A binder to this site on the RNase H type-1 domain-containing protein from Phenylobacterium has to satisfy two kinds of chemistry side by side. A strongly acidic loop, whose carboxylates are costly to take out of water, lies next to a nonpolar patch of helix side chains and loop prolines.

Target sequence: MSKTTRIWTQSSYHPAFKCGGWAYVRDDASGVSGQAGGDRYTTPVRMALTGLITALKEAPKGAVAIHTDNAEVVRVGAMLAKGLQPQGDEAPEDDLDLWAQLAAALPGRPATFARSGPDPKTPNAFAGAWADLARDKANAKGVFSSAIPKPNLAKVAGL

Starting nanobody (VHH): QVQLQESGGGLVQAGGSLRLSCAASGRTLSLYRMGWFRQAPGKEREFVAAISWSSGRTNYADSVKGRFTISRDNAKNTVYLQMNSLKPEDTAVYYCAAGDRNVPFLSFNYWGQGTQVTVSS

Co-folded model of the target and the binder:
Amino acid sequence: MSKTTRIWTQSSYHPAFKCGGWAYVRDDASGVSGQAGGDRYTTPVRMALTGLITALKEAPKGAVAIHTDNAEVVRVGAMLAKGLQPQGDEAPEDDLDLWAQLAAALPGRPATFARSGPDPKTPNAFAGAWADLARDKANAKGVFSSAIPKPNLAKVAGL
Amino acid sequence: QVQLQESGGGLVQAGGSLRLSCAASGRTLSLYRMGWFRQAPGKEREFVAAISWSSGRTNYADSVKGRFTISRDNAKNTVYLQMNSLKPEDTAVYYCAAGDRNVPFLSFNYWGQGTQVTVSS
């Protein structure tokens, strides 16, 4: 039997320094995993997309339920999952490289998108805290990504 | 509709620079999302860089970040690709492309004829 993969991703952005972070928690047939990363001279949408794309690249095949803090990622991602794309005034103007990567990661799997914030009863609170830490680290060190340690993942609520 | 013509390709040694131009006619570039793509022999066409309609925000493939710069001059109706620190793997035919508002946002429906860039070691 296949288990639906569940992904919770959050992003964080500091507008004064233009640095950002992202983190995800993924629960799949292999158990719970997660990553965090960040960048300088970035945007909120780029961080949200980067985190989600990273989570999807390592996800097993099959259905995926995606929870993200970004409303545009929910709206456009849900369209992309159905093989549709926005046009005209509803279309994203920027970040086409990452939108194309998301579009390439979704075919061949049922995917659902829900918008969720850092609710302490879900893994989003954990991902949000790690996204904040990653934002600050990226401000100091530039672009990076790394696995969230297993002892930290053992503390995720709401799984 | 819009017609696109690339220029500026050529042969260059590794580590060198080239600047590609894409002149548009028939329509103003401000009506279009603009991009550069490339195709090496035996490979599929790949995205290189894009510049948004109005904001001027730019996006790059990971393989060219920090080395290539896309820009637009609306007064000259021209898009540029500045290519620095060129590597042999950058060898390809480079295409300028435009996408209007009537196509899906990841699609480009107008293409130039291409210009050859060859980077020797």

Numbering runs sequentially along each chain and follows no antibody scheme. All structures and effects here were computed, so each verdict reflects a prediction and not an experiment.

In the starting model, the binder's CDR2 met target E93 and D94 with S52, S54, S55 and R57. From CDR3, F105 lay among target V76, Q85, P86, A91, P92, L96 and W99, with binder L106 alongside.

The first variant combined S52->K with L106->S, and its predicted effect was negative. Binder S52 had hydrogen-bonded to target D94, while L106 had rested against target Q85, W99 and A100. The variant could not be placed reliably. Serine probably covers that surface less well than leucine, though the lysine may also have contributed.

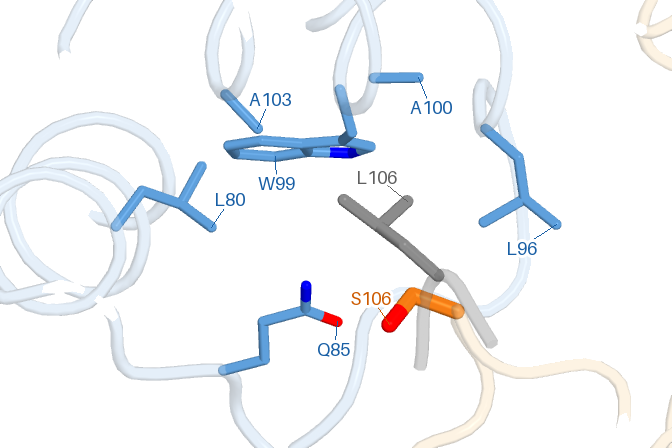
L106->S is overlaid on the earlier pose, with the old side chain gray, the new one orange, and target residues including Q85, W99 and A100 blue. Dashes in these pictures mark polar contacts in a single prediction; only those that persist from model to model count as bonds in the text.

Pairing N102->F with L106->S also had a negative predicted effect relative to the start. Binder N102, in CDR3, had only grazed target Q87, and no dependable pose emerged. The serine shared by both variants made lost nonpolar packing the likely explanation, although it was never tested alone.

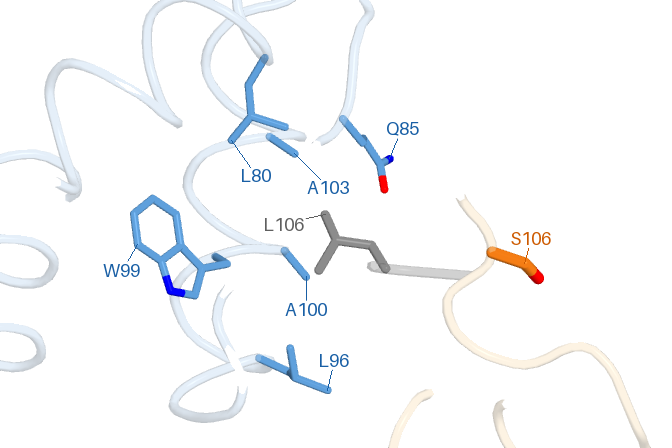
L106->S is superimposed on the earlier pose near target Q85, W99 and A100.

With S52->L and D100->S, the predicted effect was positive, and both were carried forward. Binder L52 still lay against target E93 but gave up the hydrogen bond to D94, and binder S54 lost its bond to E93. Position 100, in CDR3, made no persistent contact before or after. The contacts did not explain the gain, though removing a negative charge from a binder facing an acidic site may have helped.

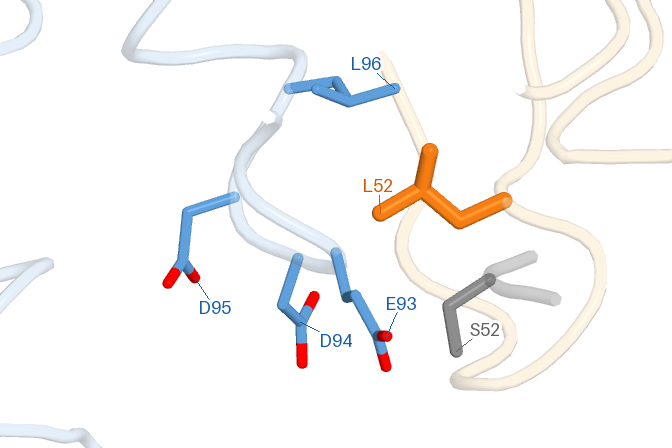
S52->L is shown beside target E93, D94, D95 and L96.

S30->D, N102->G and L106->Y together had a strongly negative predicted effect against the best design so far. Binder S30, in CDR1, had made no lasting contact, N102 had brushed target Q87, and L106 had covered target Q85, W99 and A100. With no trustworthy pose, the added charge, the more flexible loop and the larger ring could not be told apart as causes.

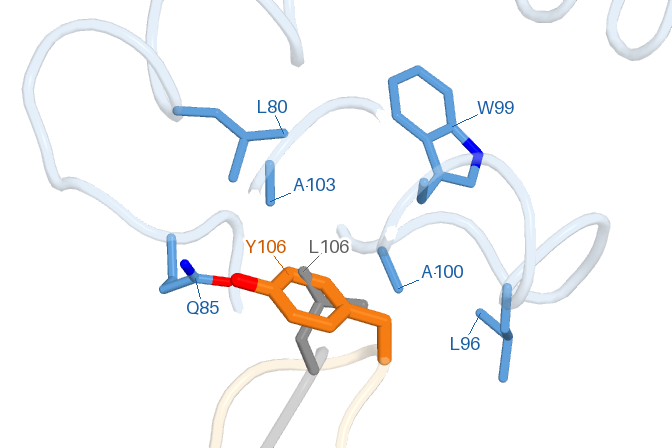
L106->Y appears with target Q85, W99, A100 and A103.

The predicted effect of R33->Y, S54->P and F105->H was strongly negative. Binder R33, in CDR1, had leaned on target L96, S54 had no steady partner, and F105 had filled the nonpolar patch. The new arrangement was uncertain. A smaller, more polar histidine would plausibly suit that patch poorly, but the tyrosine or a proline in CDR2 could also have mattered.

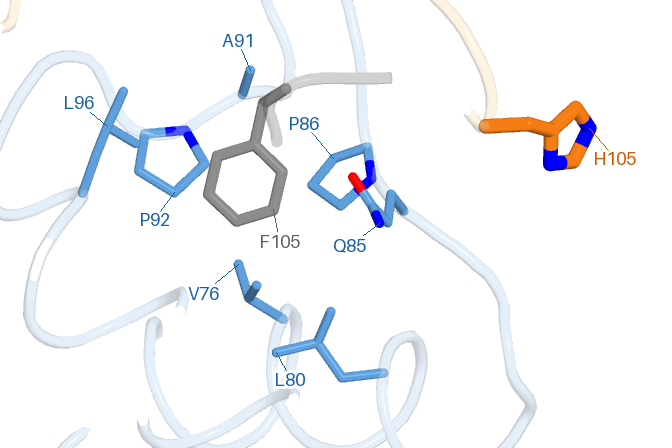
F105->H is laid onto the earlier pose among target V76, P86, A91, P92 and L96.

T58->I, L106->Y and F108->Y gave a strongly positive predicted effect, and all were kept. Binder Y106 retained the packing against target W99 and A100, reached along the helix to A103, and hydrogen-bonded to Q85. Binder I58, in CDR2, newly grazed target D94, while position 108, in CDR3, remained without a regular partner.

Elsewhere, binder S55 gained a hydrogen bond to target E93, and binder D62 came near the like-charged target D39. F105 lost its contacts with target Q85 and its backbone bond to P86. The longer reach of Y106 was an attractive explanation, but the same substitution had fared badly alongside S30->D and N102->G, so its companions evidently mattered.

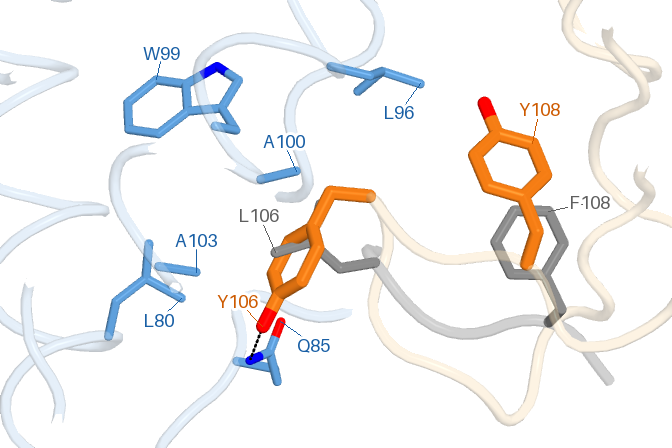
L106->Y and F108->Y are drawn with target Q85, W99, A100 and A103.

For N59->E with P104->I, the predicted effect was negative by a wide margin. Binder N59, in CDR2, had hydrogen-bonded to the backbone of target E93, D95 and L96, and P104, in CDR3, had sat against target Q85. No pose was convincing. Glutamate cannot donate hydrogen bonds as an amide does and would probably be repelled by this loop, while losing proline may have loosened CDR3.

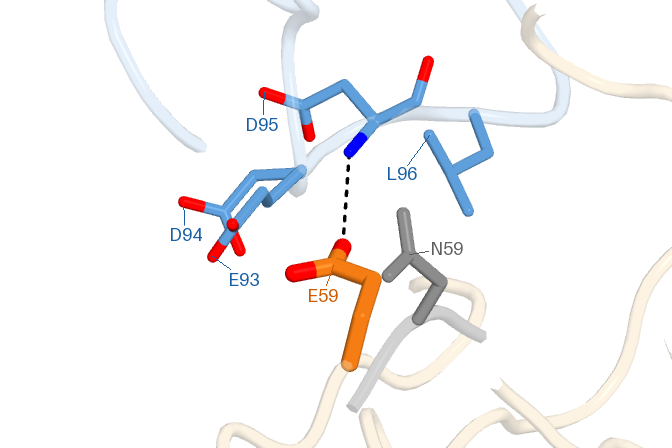
N59->E is shown against target E93, D94, D95 and L96.

A variant carrying S55->K and Y106->F had a large negative predicted effect. Binder K55 replaced a hydrogen bond to target E93 with a salt bridge. F106 still covered target W99, A100 and A103, but touched Q85 without bonding to it. Meanwhile, binder N59 lost its packing against target L96, and F105 lost target V76. The new charge pair apparently did not make up for these losses, which could not be assigned to either substitution.

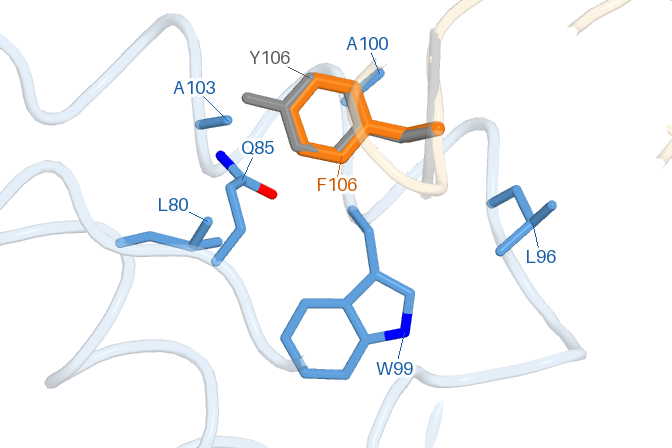
Y106->F is seen beside target Q85, W99, A100 and A103.

S54->K plus Y106->W was also strongly negative in predicted effect. Binder S54 had only skimmed target E93, whereas Y106 had engaged both target Q85 and the helix. The variant's placement was unreliable, so crowding by the bulkier indole remained a conjecture.

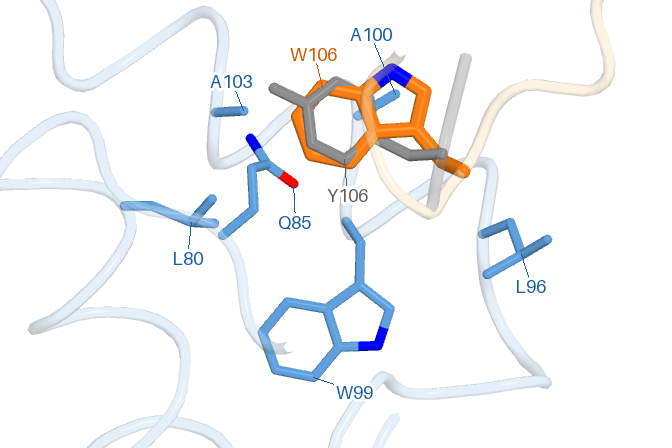
Y106->W is pictured with target Q85, W99, A100 and A103.

When R57->W was combined with Y108->N, the predicted effect was sharply negative. Binder R57 had lain along target E93 and D94 and formed a salt bridge with D94, while Y108 had no stable contact. The model gave no firm pose. Losing the charge pair was a likely cost, though position 108 might have supported CDR3 internally.

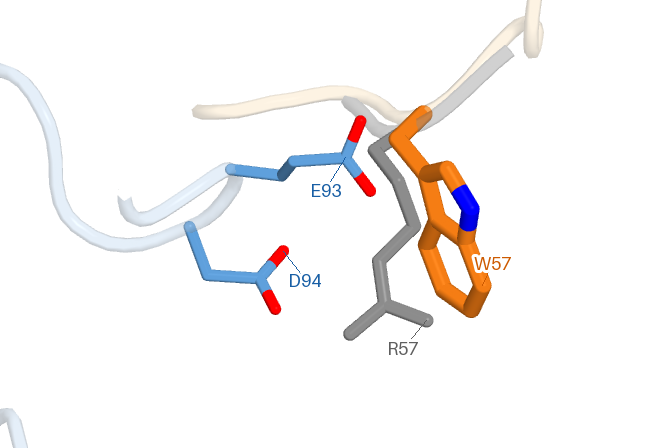
R57->W is overlaid on the earlier pose next to target E93 and D94.

S55->N, F105->H and Y106->F produced a strongly negative predicted effect. They altered the binder's hydrogen-bond partners for target E93 and Q85, along with the ring in the nonpolar patch, and left the binding geometry unresolved. This second setback involving H105 was consistent with a preference for a nonpolar ring, without isolating it.

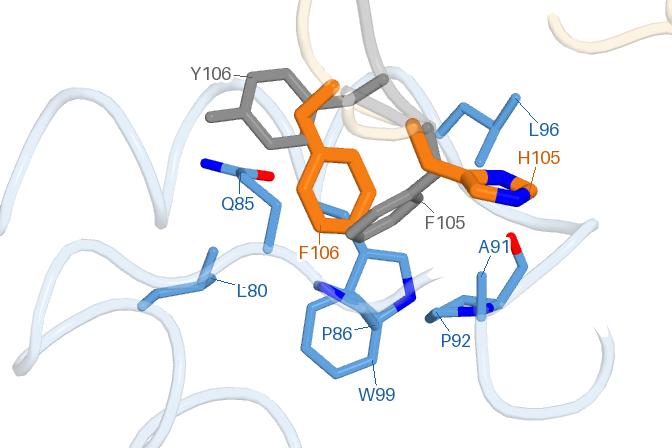
Y106->F and F105->H are shown among target Q85, P86, P92, L96 and W99.

The predicted effect of L29->F with G99->A was positive, making this the best design so far. Neither binder position, in CDR1 and CDR3 respectively, touched the target consistently before or after. The contacts offered no explanation, although better internal packing or a less flexible CDR3 could have steadied the loops.

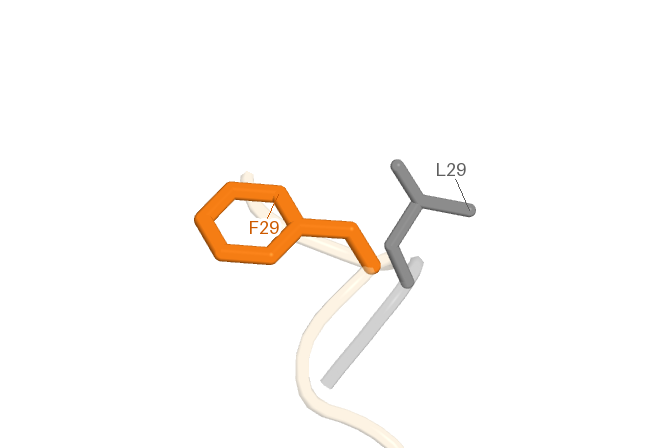
L29->F is shown with no target residue close enough to draw.

Introducing R57->N, F105->N and Y106->W had a heavily negative predicted effect. Binder R57 had paired with target D94, F105 had occupied the nonpolar patch, and Y106 had covered target W99, A100 and A103. No credible pose remained, perhaps because the charged and nonpolar halves of the interface were disturbed together.

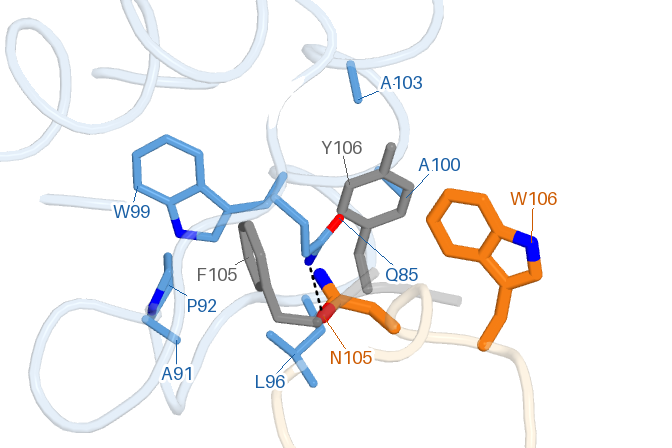
F105->N and Y106->W appear with target A91, P92, L96, W99, A100 and A103.

S54->K with S55->T was essentially neutral in predicted effect, and neither was kept. Binder position 54 had no steady contact with either side chain, and T55 packed against target E93 where serine had hydrogen-bonded. This edge of CDR2 seemed tolerant, which pointed toward W106 as the larger problem in the earlier variant containing K54.

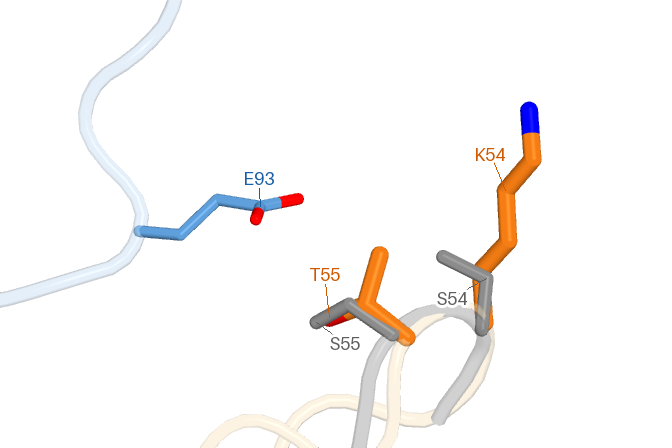
S55->T and S54->K are drawn with target E93.

For P104->R and Y106->D, the predicted effect was strongly negative. Binder P104 had rested on target Q85, and Y106 on target W99, A100 and A103. The variant could not be positioned with confidence. A short carboxylate would be expected to suit that nonpolar surface badly, and replacing proline may have added to the cost.

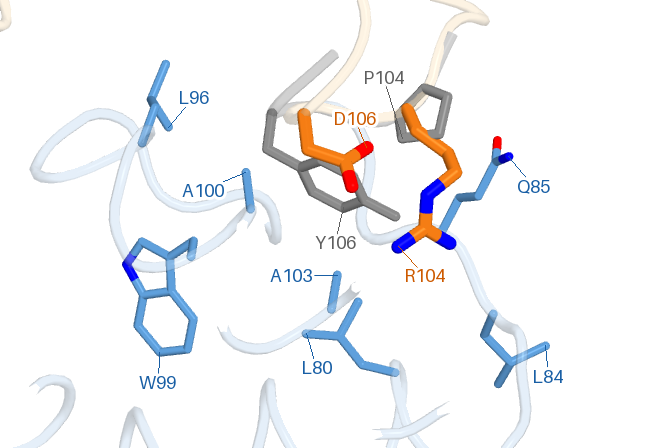
Y106->D and P104->R are superimposed on the earlier pose near target Q85, W99, A100 and A103.

The best design overall carried L29->F, S52->L, T58->I, G99->A, D100->S, L106->Y and F108->Y. It was predicted to be far better than the start, with a confidently modelled interface.

Final sequence: QVQLQESGGGLVQAGGSLRLSCAASGRTFSLYRMGWFRQAPGKEREFVAAILWSSGRINYADSVKGRFTISRDNAKNTVYLQMNSLKPEDTAVYYCAAASRNVPFYSYNYWGQGTQVTVSS

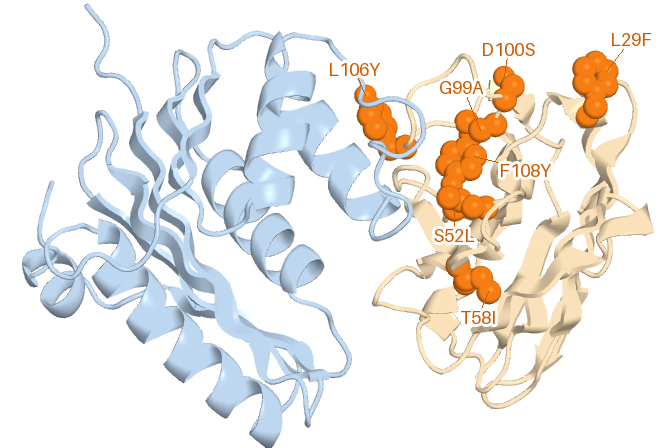
The whole final complex is shown with the target pale blue, the binder pale orange, and side chains that differ from the start as orange spheres.

Taken together, the predictions favored a binder with aromatic rings on the nonpolar patch and hydrogen-bond donors along the acidic loop. In CDR3, that meant phenylalanine at 105, tyrosine at 106 across target W99, A100 and A103, and proline at 104 against target Q85. In CDR2, it meant arginine at 57 for target D94, a neutral amide at 59 for the loop backbone, and a small hydroxyl side chain at 55, with leucine accommodated at 52. The framework also took part, with binder F47 against target D97 and salt bridges from binder D62 and K65 to target R46 and D39, respectively. Substitutions away from the interface, at binder 29 and 99, helped as a pair.

The predictions disfavored variants with polar residues at binder 105, an acid at 59, or replacements for R57 or P104, as well as those with serine, aspartate, phenylalanine or tryptophan at 106. Because substitutions always came in groups, each of these preferences remained an inference from combinations.